# Mutating a minibinder against a DUF309 protein

The target was a DUF309 domain-containing protein from *Paenibacillus*.

Target sequence: MKYPNAYIEYLIQFHATRDYFECHELLEEYWKEQPQDPLSELWVACIQIAVAQYHERRRNYRGAQLMYQSALKKLAVHDSGQIGLEHERLAALLEARTAACKAEAEYVDLSLPIADQQLLAFCQQLAEARGLVWLQASSALAEDVIHRHARRDRSDVIAARAAALAQRQQAAENGKG

Starting binder sequence: RRRRRRRRRERREEARRLMRRFFYFLFNIDEFFSDGDDGDDFLPFLDRLFRRYKRLVRELARE

Predicted structure:
Amino acid sequence: MKYPNAYIEYLIQFHATRDYFECHELLEEYWKEQPQDPLSELWVACIQIAVAQYHERRRNYRGAQLMYQSALKKLAVHDSGQIGLEHERLAALLEARTAACKAEAEYVDLSLPIADQQLLAFCQQLAEARGLVWLQASSALAEDVIHRHARRDRSDVIAARAAALAQRQQAAENGKG
Amino acid sequence: RRRRRRRRRERREEARRLMRRFFYFLFNIDEFFSDGDDGDDFLPFLDRLFRRYKRLVRELARE
């Protein structure tokens, strides 16, 4: 298969387990190790789509809207046909979810439009072999999957934010010129 | 030679920092805003982090 294993796993998790945090972990790890990949921005767009779905499902409509918009910006410049997706339909789906988030409409699971039939068949076969349900509905998930990582330790993150704020305050005081 | 090696290490470290901040804020969007903020600055902020990351990656590839 001509696609990275991390992308295949991303597609399975996205459609079969609906574990959007795992989707992000899979592609982020691949992306970090492949900084020269010409498809780099498309991988980040995929990560952002999963993160948008994560936020929307948790009713963070502002966060979801911003993530869909950021992914759409990358799709405007990079053809997702290069990663086996139907580009125009993908963009239309994200635009619809963006509008839905502005209206605070009910969350809908996305089905990414996989145009490469060999890729789709391979993902479906792997999901089935693992006992997973392709296009699993989020409504069937346990709450701990939906809210996974909400209880993550944030102490180092809080410290980094405080340091960034202090640096902005110091720069503002010094940089009057 | 030593000056060039130090510059490469510094660029790699900065790229890692930018990447960590980028992915941090993807999941912690609300922490970027403290109150009634409509989010006008968030997308430019993310774009700035990502553009700087891409610039550092291009520079590392040239060397």

All structures and binding effects described here were predicted by computation, not measured.

## Y24V+I29L

Y24V+I29L was predicted to bind far worse than its parent, the best design so far. In the binder's first helix, Tyr24 had rested on target Val157, and Ile29 on target His55, Gly63 and Met67. No reliable complex emerged, so the lost ring could not be separated from the altered branching as the cause.

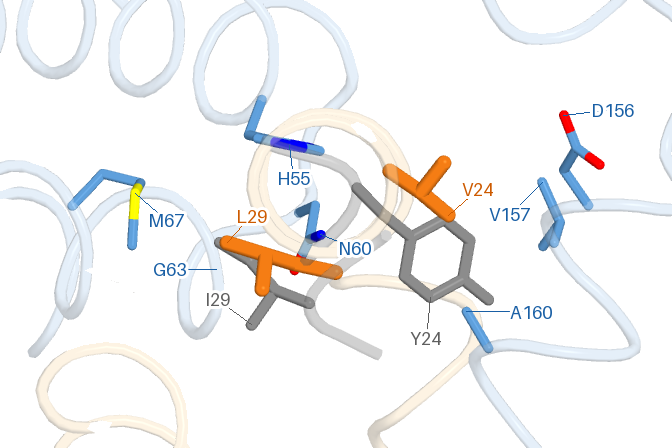
Y24V and I29L near target His55, Met67 and Val157, with old side chains gray, new ones orange and target residues blue. Each close-up shows one of several predicted models, with close polar atoms joined by dashes; only those that persist from model to model count as bonds in the text.

## F27H+D30T

When F27H+D30T was compared with the parent, its predicted binding was judged far weaker. Binder Phe27 had occupied a largely nonpolar site formed by target Phe21, His24, Val51 and Tyr54, while binder Asp30 hydrogen-bonded to target Asn60. The variant's placement was uncertain. Burying a polar histidine may have been costly, as may losing the aspartate.

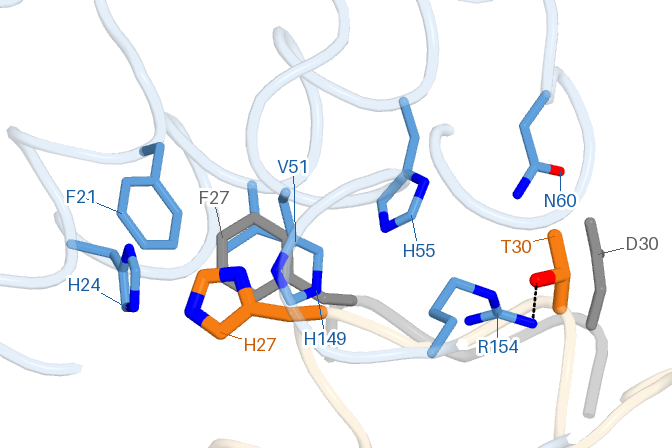
F27H and D30T with target Phe21, His24, Val51 and Asn60.

## D37Y+A61E

With D37Y+A61E, the modelled complex formed about as readily, and the parent was retained. In the binder's loop, Tyr37 lost the backbone hydrogen bond that Asp37 had made to target Arg62. In the second helix, Glu61 packed against target Gln36, which Ala61 had only grazed. These changes were apparently minor or offsetting.

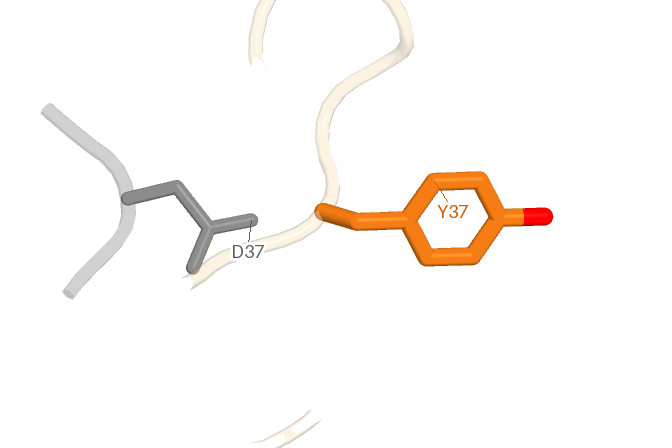
D37Y, with the old binder laid onto the new pose and no target residue close enough to draw.

## F27I+N28H

For F27I+N28H, the prediction was better binding, and this design became the parent. Binder Ile27 kept the contacts with target Phe21, His24, Val51 and Tyr54, so that site did not require an aromatic ring. Binder His28 gave up the asparagine's hydrogen bond to target Arg154 and only brushed target His149. A compact, branched hydrocarbon may have fitted the site better, although neither mutation was tested alone.

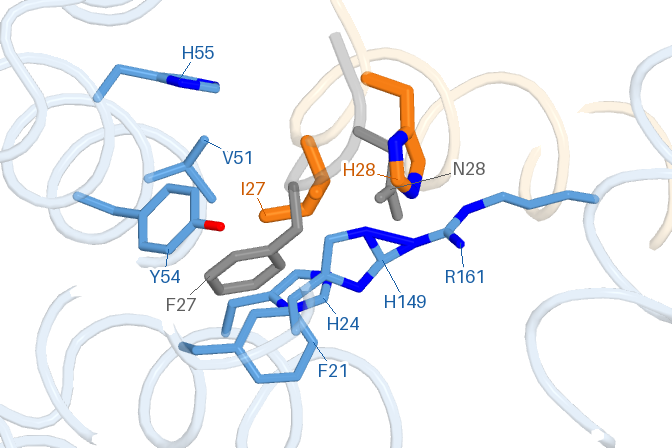
F27I and N28H with target Phe21, His24, Val51, Tyr54 and His149.

## M19Q+R20D

The M19Q+R20D design was judged a weaker binder than the parent in the prediction. Binder Gln19 kept the methionine's contact with target Trp31 and added target Lys32. Binder Asp20 formed a salt bridge with that lysine, whereas Arg20 had lacked a steady partner. Further packing appeared elsewhere, so the contacts did not explain the decline.

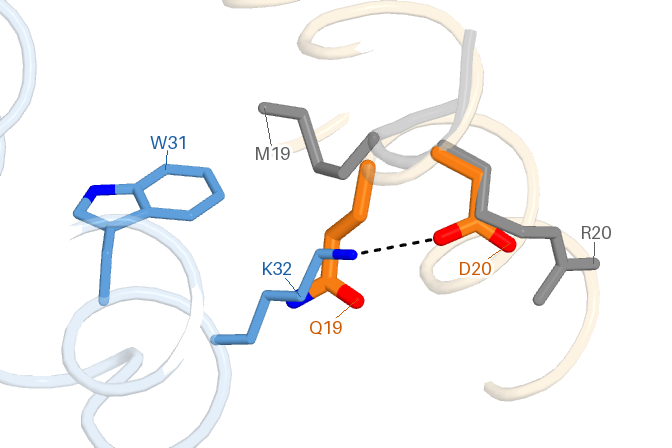
M19Q and R20D by target Trp31 and Lys32, with the old binder laid onto the new pose.

## M19Q+L56V

Upon M19Q+L56V, the complex was predicted to form far less readily. Binder Gln19 again lay against target Trp31 and Lys32, and neither leucine nor valine at binder position 56 held a lasting target contact. The interface offered no explanation. Valine favors helices less than leucine does and might have unsettled the second helix.

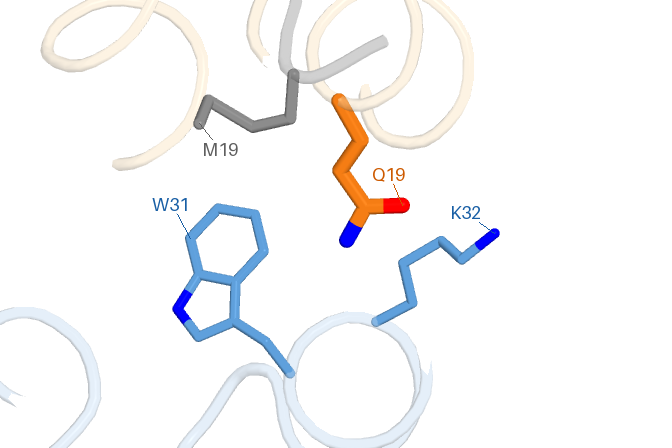
M19Q beside target Trp31 and Lys32.

## F23E+E31A+F33L+F50Y

F23E+E31A+F33L+F50Y drew a prediction of far worse binding, with no dependable pose. In the parent, binder Phe23 had packed on target Glu28, Trp31 and Ile47, Phe33 on target Arg62 and Leu66, and Phe50 on target Glu41 and Val44. Binder Glu31 had only skimmed target Arg161. Placing a carboxylate in a nonpolar site beside target Glu28 made F23E a plausible culprit, but any of the mutations could have contributed.

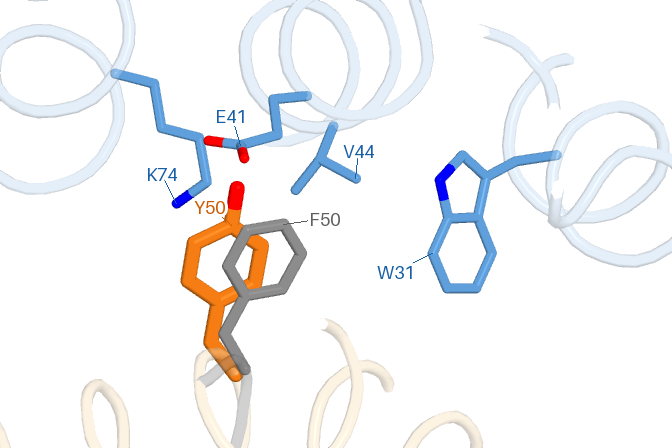
F50Y near target Trp31, Glu41, Val44 and Lys74, with the variant laid onto the earlier design's pose.

## F23M+L26M+D37W

Against the parent, F23M+L26M+D37W was judged to have stronger predicted binding, and it was carried forward. Binder Met23 preserved the packing on target Glu28, Trp31 and Ile47. Binder Met26 traded target Val51 for Gln48 while keeping target Met67 and a backbone hydrogen bond to target His55. In the loop, where Asp37 had no steady contact in this parent, Trp37 reached target Ala164 and Arg168.

Flexible methionines can adapt to uneven surfaces, and tryptophan offers a broad face for packing. Either could have helped, even though binder Phe42 lost its packing on target Leu66 and Met67.

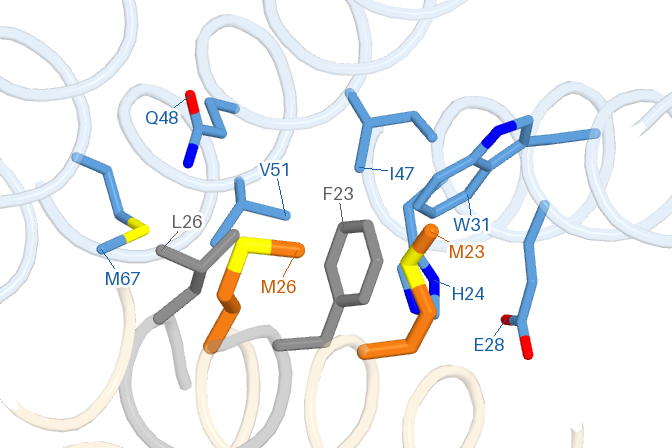
F23M and L26M among target Glu28, Trp31, Ile47, Gln48 and Met67.

## M26T+I27Y

With M26T+I27Y, the computed complex formed far less readily. Binder Thr26 retained target Met67 and the backbone bond to target His55 but no longer reached target Gln48. Binder Tyr27 kept target Phe21, Val51 and Tyr54 but lost His24. Threonine may have been too short, and tyrosine, like histidine earlier, may have brought unwelcome polarity to position 27.

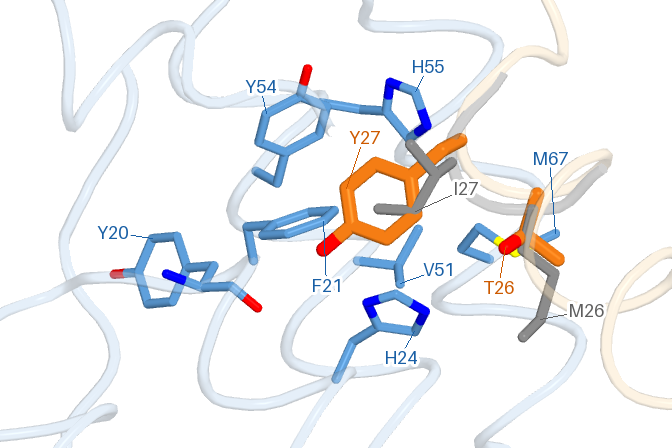
M26T and I27Y with target Phe21, His24, Val51, Tyr54 and Met67.

## M23K+D35Y+W37Y

The prediction for M23K+D35Y+W37Y was worse binding, and the pose shifted. Binder Lys23 formed a salt bridge with target Glu28 but lost the methionine's packing on target Trp31 and Ile47. Binder Tyr35 gave up the aspartate's bridge to target Arg161 and its contact with Leu165, while Tyr37 lost target Ala164 and Arg168. The new ion pair apparently could not repay these losses.

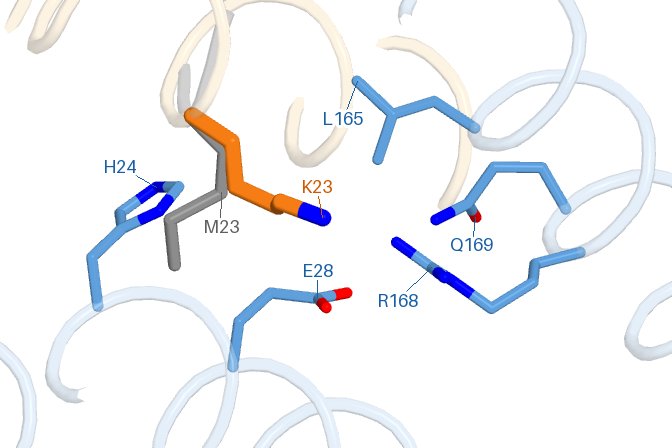
M23K near target His24 and Glu28, with the old binder laid onto the new pose.

## L49V+F50H

L49V+F50H was judged to bind better than the parent in the model and replaced it. Binder position 49 had no steady target contact before or after. Beside it in the second helix, His50 kept the phenylalanine's packing on target Trp31 and Val44 and hydrogen-bonded to target Glu41. A small ring able to donate a hydrogen bond plausibly suited this partly polar site, though L49V may have acted indirectly.

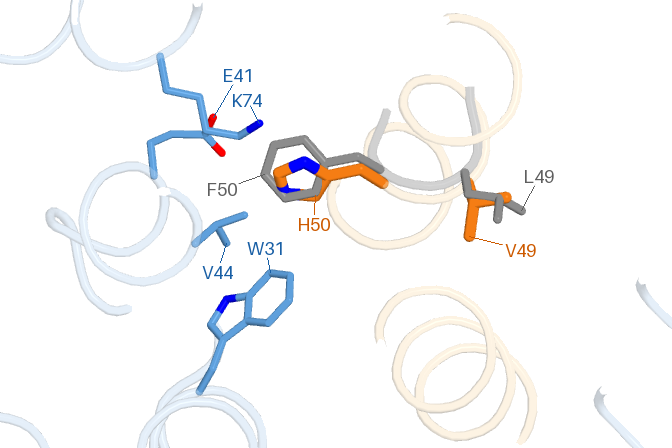
L49V and F50H with target Trp31, Glu41, Val44 and Lys74.

## R20V+F22Y+F45I+K54H

Upon R20V+F22Y+F45I+K54H, the complex was expected to form far less readily, and no trustworthy pose was found. In this parent, binder Arg20 and Lys54 had formed salt bridges with target Asp156 and Glu41, respectively. Binder Phe22 had packed on target Trp31 and Val44, and Phe45 on target Ala164. Removing both positive charges probably hurt, but the individual effects were unresolved.

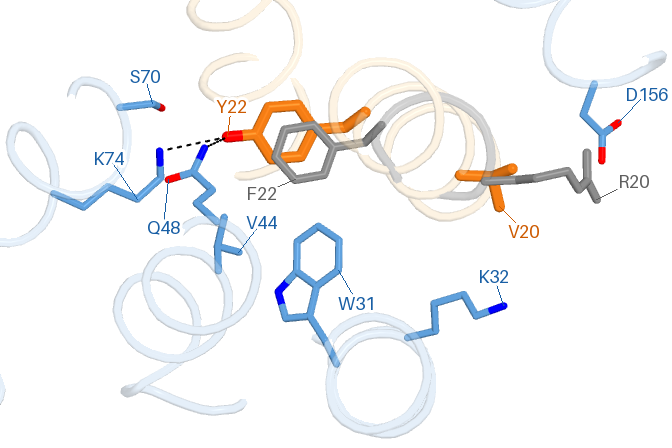
R20V and F22Y with target Trp31, Val44 and Asp156.

## D41W+L43M

For D41W+L43M, the predicted verdict was weaker binding. Binder Trp41 still touched target Arg168 but could not reproduce the aspartate's salt bridge. Binder Met43 kept target Leu66 and added Met67, while binder Tyr24 lost its hold on target Arg154. The polar interactions may have been worth more than the added packing.

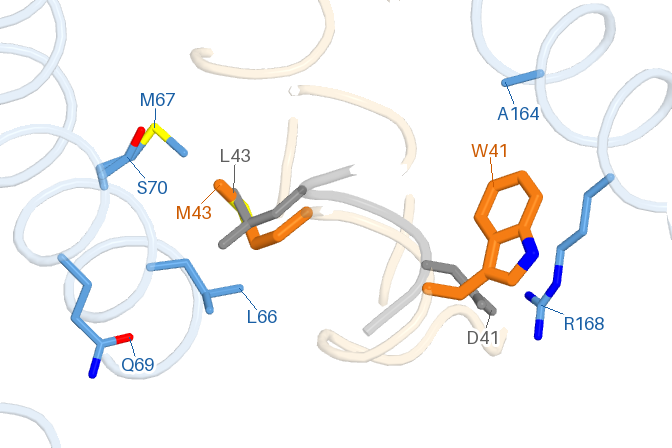
D41W and L43M with target Leu66, Met67 and Arg168.

## M19K+R20M

Compared with the parent, M19K+R20M was judged worse in predicted binding. Binder Lys19 kept contact with target Trp31 and Lys32 and added a hydrogen bond to the latter's backbone. Binder Met20 lost the arginine's salt bridge to target Asp156. That loss, or a positive charge placed beside target Lys32, could have outweighed the new bond.

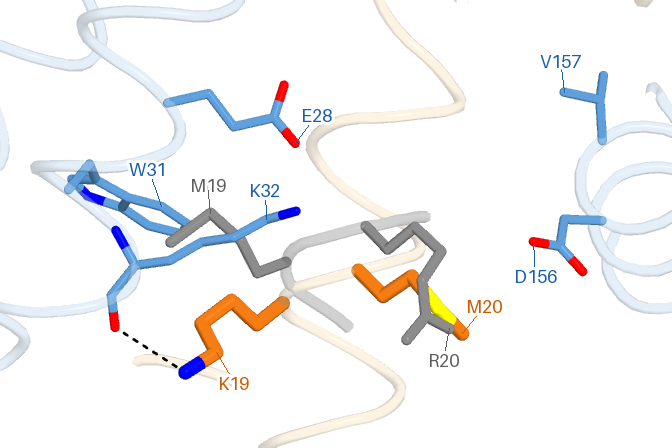
M19K and R20M with target Trp31, Lys32 and Asp156.

## F45M+Y53F

With F45M+Y53F, the modelled complex formed about as readily, leaving the parent in place. Binder Met45 lost the phenylalanine's contact with target Ala164, while binder Phe53 stayed on target Trp31 and also reached Pro35. The tyrosine hydroxyl seemed dispensable, although a gain at one position could have masked a loss at the other.

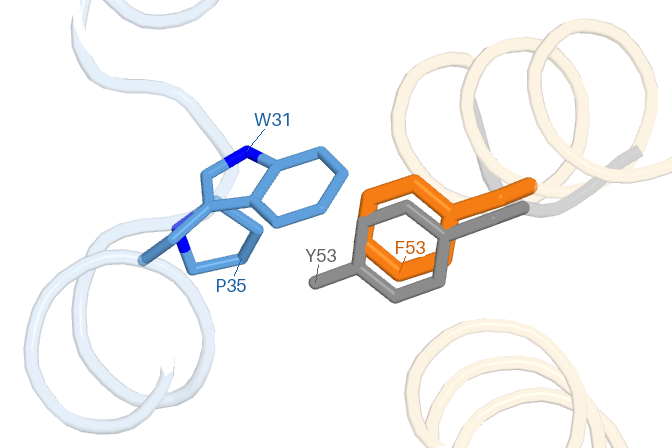
Y53F beside target Trp31 and Pro35.

## R17A+Y24F+E31D

R17A+Y24F+E31D came with a prediction of worse binding. Binder Arg17 had only grazed target Asp156, so alanine gave up little direct contact. Binder Phe24 packed on target Val157 and Arg161 but lost the tyrosine's hydrogen bond and packing with target Arg154. Binder Glu31 had bridged both arginines, whereas the shorter Asp31 reached only Arg161. Releasing target Arg154 from both partners was a likely cost.

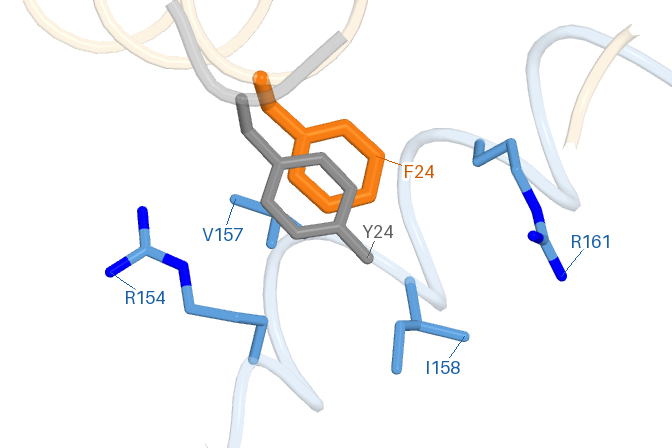
Y24F with target Arg154, Val157 and Arg161.

## Y24E+E31W

The predicted binding of Y24E+E31W was judged far weaker than the parent's. Binder Glu24 kept target Val157 but lost Arg154. The tryptophan at binder position 31 packed on target Arg154 and Ile158 and made a backbone hydrogen bond to target Arg161, but both salt bridges were gone. Moving the negative charge to position 24 did not restore them, suggesting that its placement mattered.

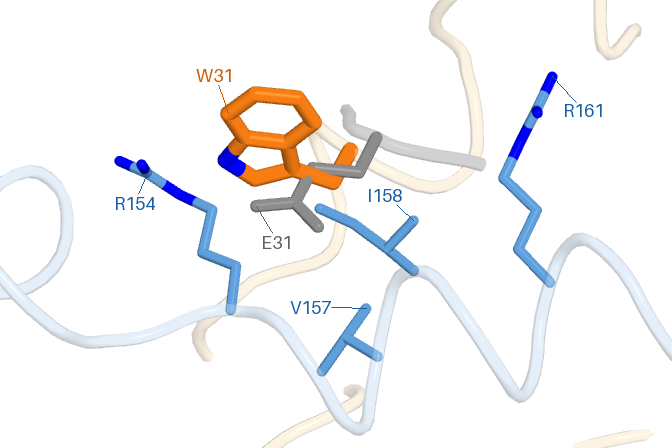
E31W with target Arg154, Val157, Ile158 and Arg161.

## W37D+Y53S

Upon W37D+Y53S, the complex was computed to form far less readily. Binder Asp37 lost the tryptophan's packing on target Ala164 and Arg168, and binder Ser53 no longer reached target Trp31. Stripping large rings from two separate patches probably cost more than new contacts, including a salt bridge from binder Asp40 to target Arg62, could recover.

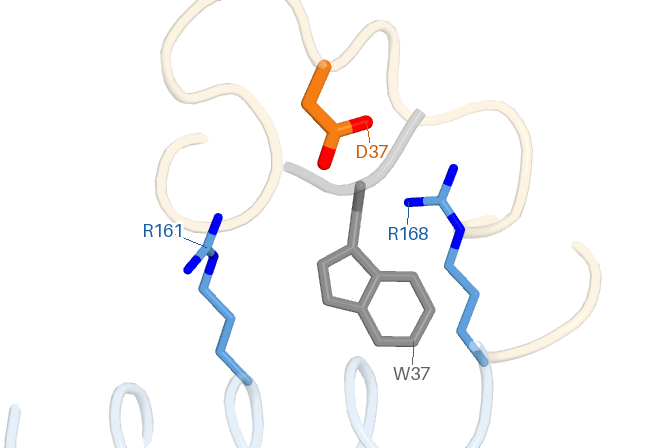
W37D near target Arg161 and Arg168, with the old binder laid onto the new pose.

## M19Q+R21A+F25M+F42Y

For M19Q+R21A+F25M+F42Y, the prediction was better binding, and the mutations were kept. Binder Gln19 packed on target Trp31 and Lys32 as methionine had, adding a hydrogen bond to the lysine's backbone without adding charge. Binder Tyr42 packed on target Met67, which Phe42 had only brushed. Meanwhile, binder Ala21 lost the arginine's salt bridge to target Asp156, and both Ala21 and Met25 largely withdrew from target Ala160.

The contacts explained the gain only in part. M19Q had also appeared in two poorer designs, so its value may have depended on the accompanying mutations.

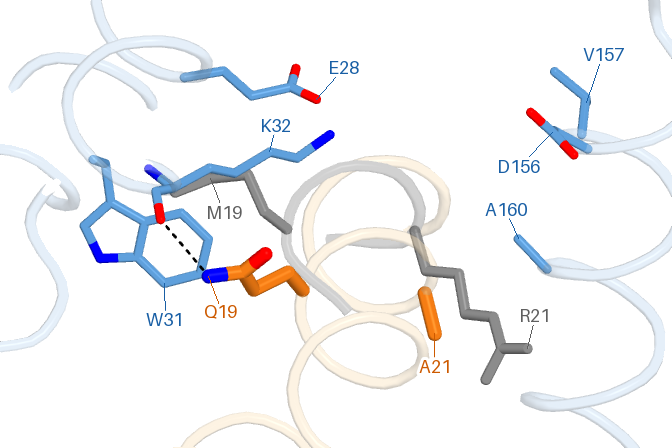
M19Q and R21A with target Trp31, Lys32, Asp156 and Ala160.

## What the predictions favored

This last design was the best overall, with a confidently modelled interface and far better predicted binding than the start. It combined F27I+N28H, F23M+L26M+D37W, L49V+F50H and M19Q+R21A+F25M+F42Y.

Final binder sequence: RRRRRRRRRERREEARRLQRAFMYMMIHIDEFFSDGWDGDDYLPFLDRVHRRYKRLVRELARE

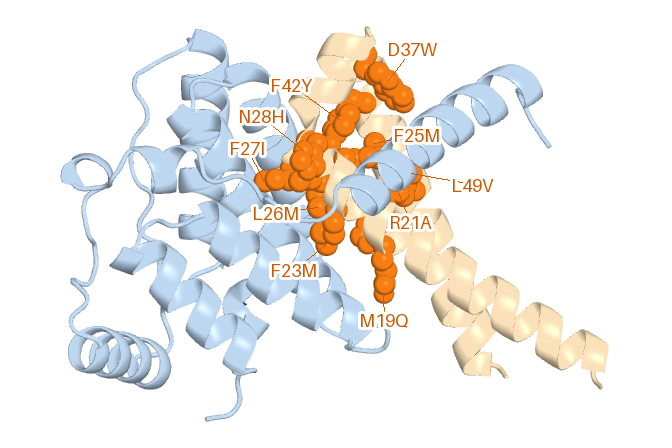
The whole final complex, with the target pale blue, the binder pale orange and side chains that differ from the start as orange spheres.

Because mutations always came in groups, the preferences at single positions remained inferences. The predictions favored a nonpolar core on the binder's first helix: Phe22 and Met23 against target Trp31, Met26 reaching target Gln48 and Met67, and Ile27 among target Phe21, His24, Val51 and Tyr54. Binder Ile29, Phe33 and Leu43 covered target Leu66. Large rings were favored at binder position 37, where tryptophan finally lay on target Leu165, and at 53, where tyrosine or phenylalanine met target Trp31.

Around this core, the favored side chains matched the target's charges. Binder Glu31, Asp35 and Asp41 engaged target Arg154, Arg161 and Arg168, with binder Tyr24 nearby on target Val157. Binder His50 and Lys54 met target Glu41, Asp30 bonded to target Asn60, and neutral Gln19 bonded to the backbone of target Lys32.

The predictions argued against charge at binder position 23, polar rings at 27, short side chains at 26 or 53, and replacing Arg20, Tyr24, Glu31 or Asp41. An added salt bridge or hydrogen bond did not reliably improve predicted binding, particularly when existing packing or charge pairs were given up for it.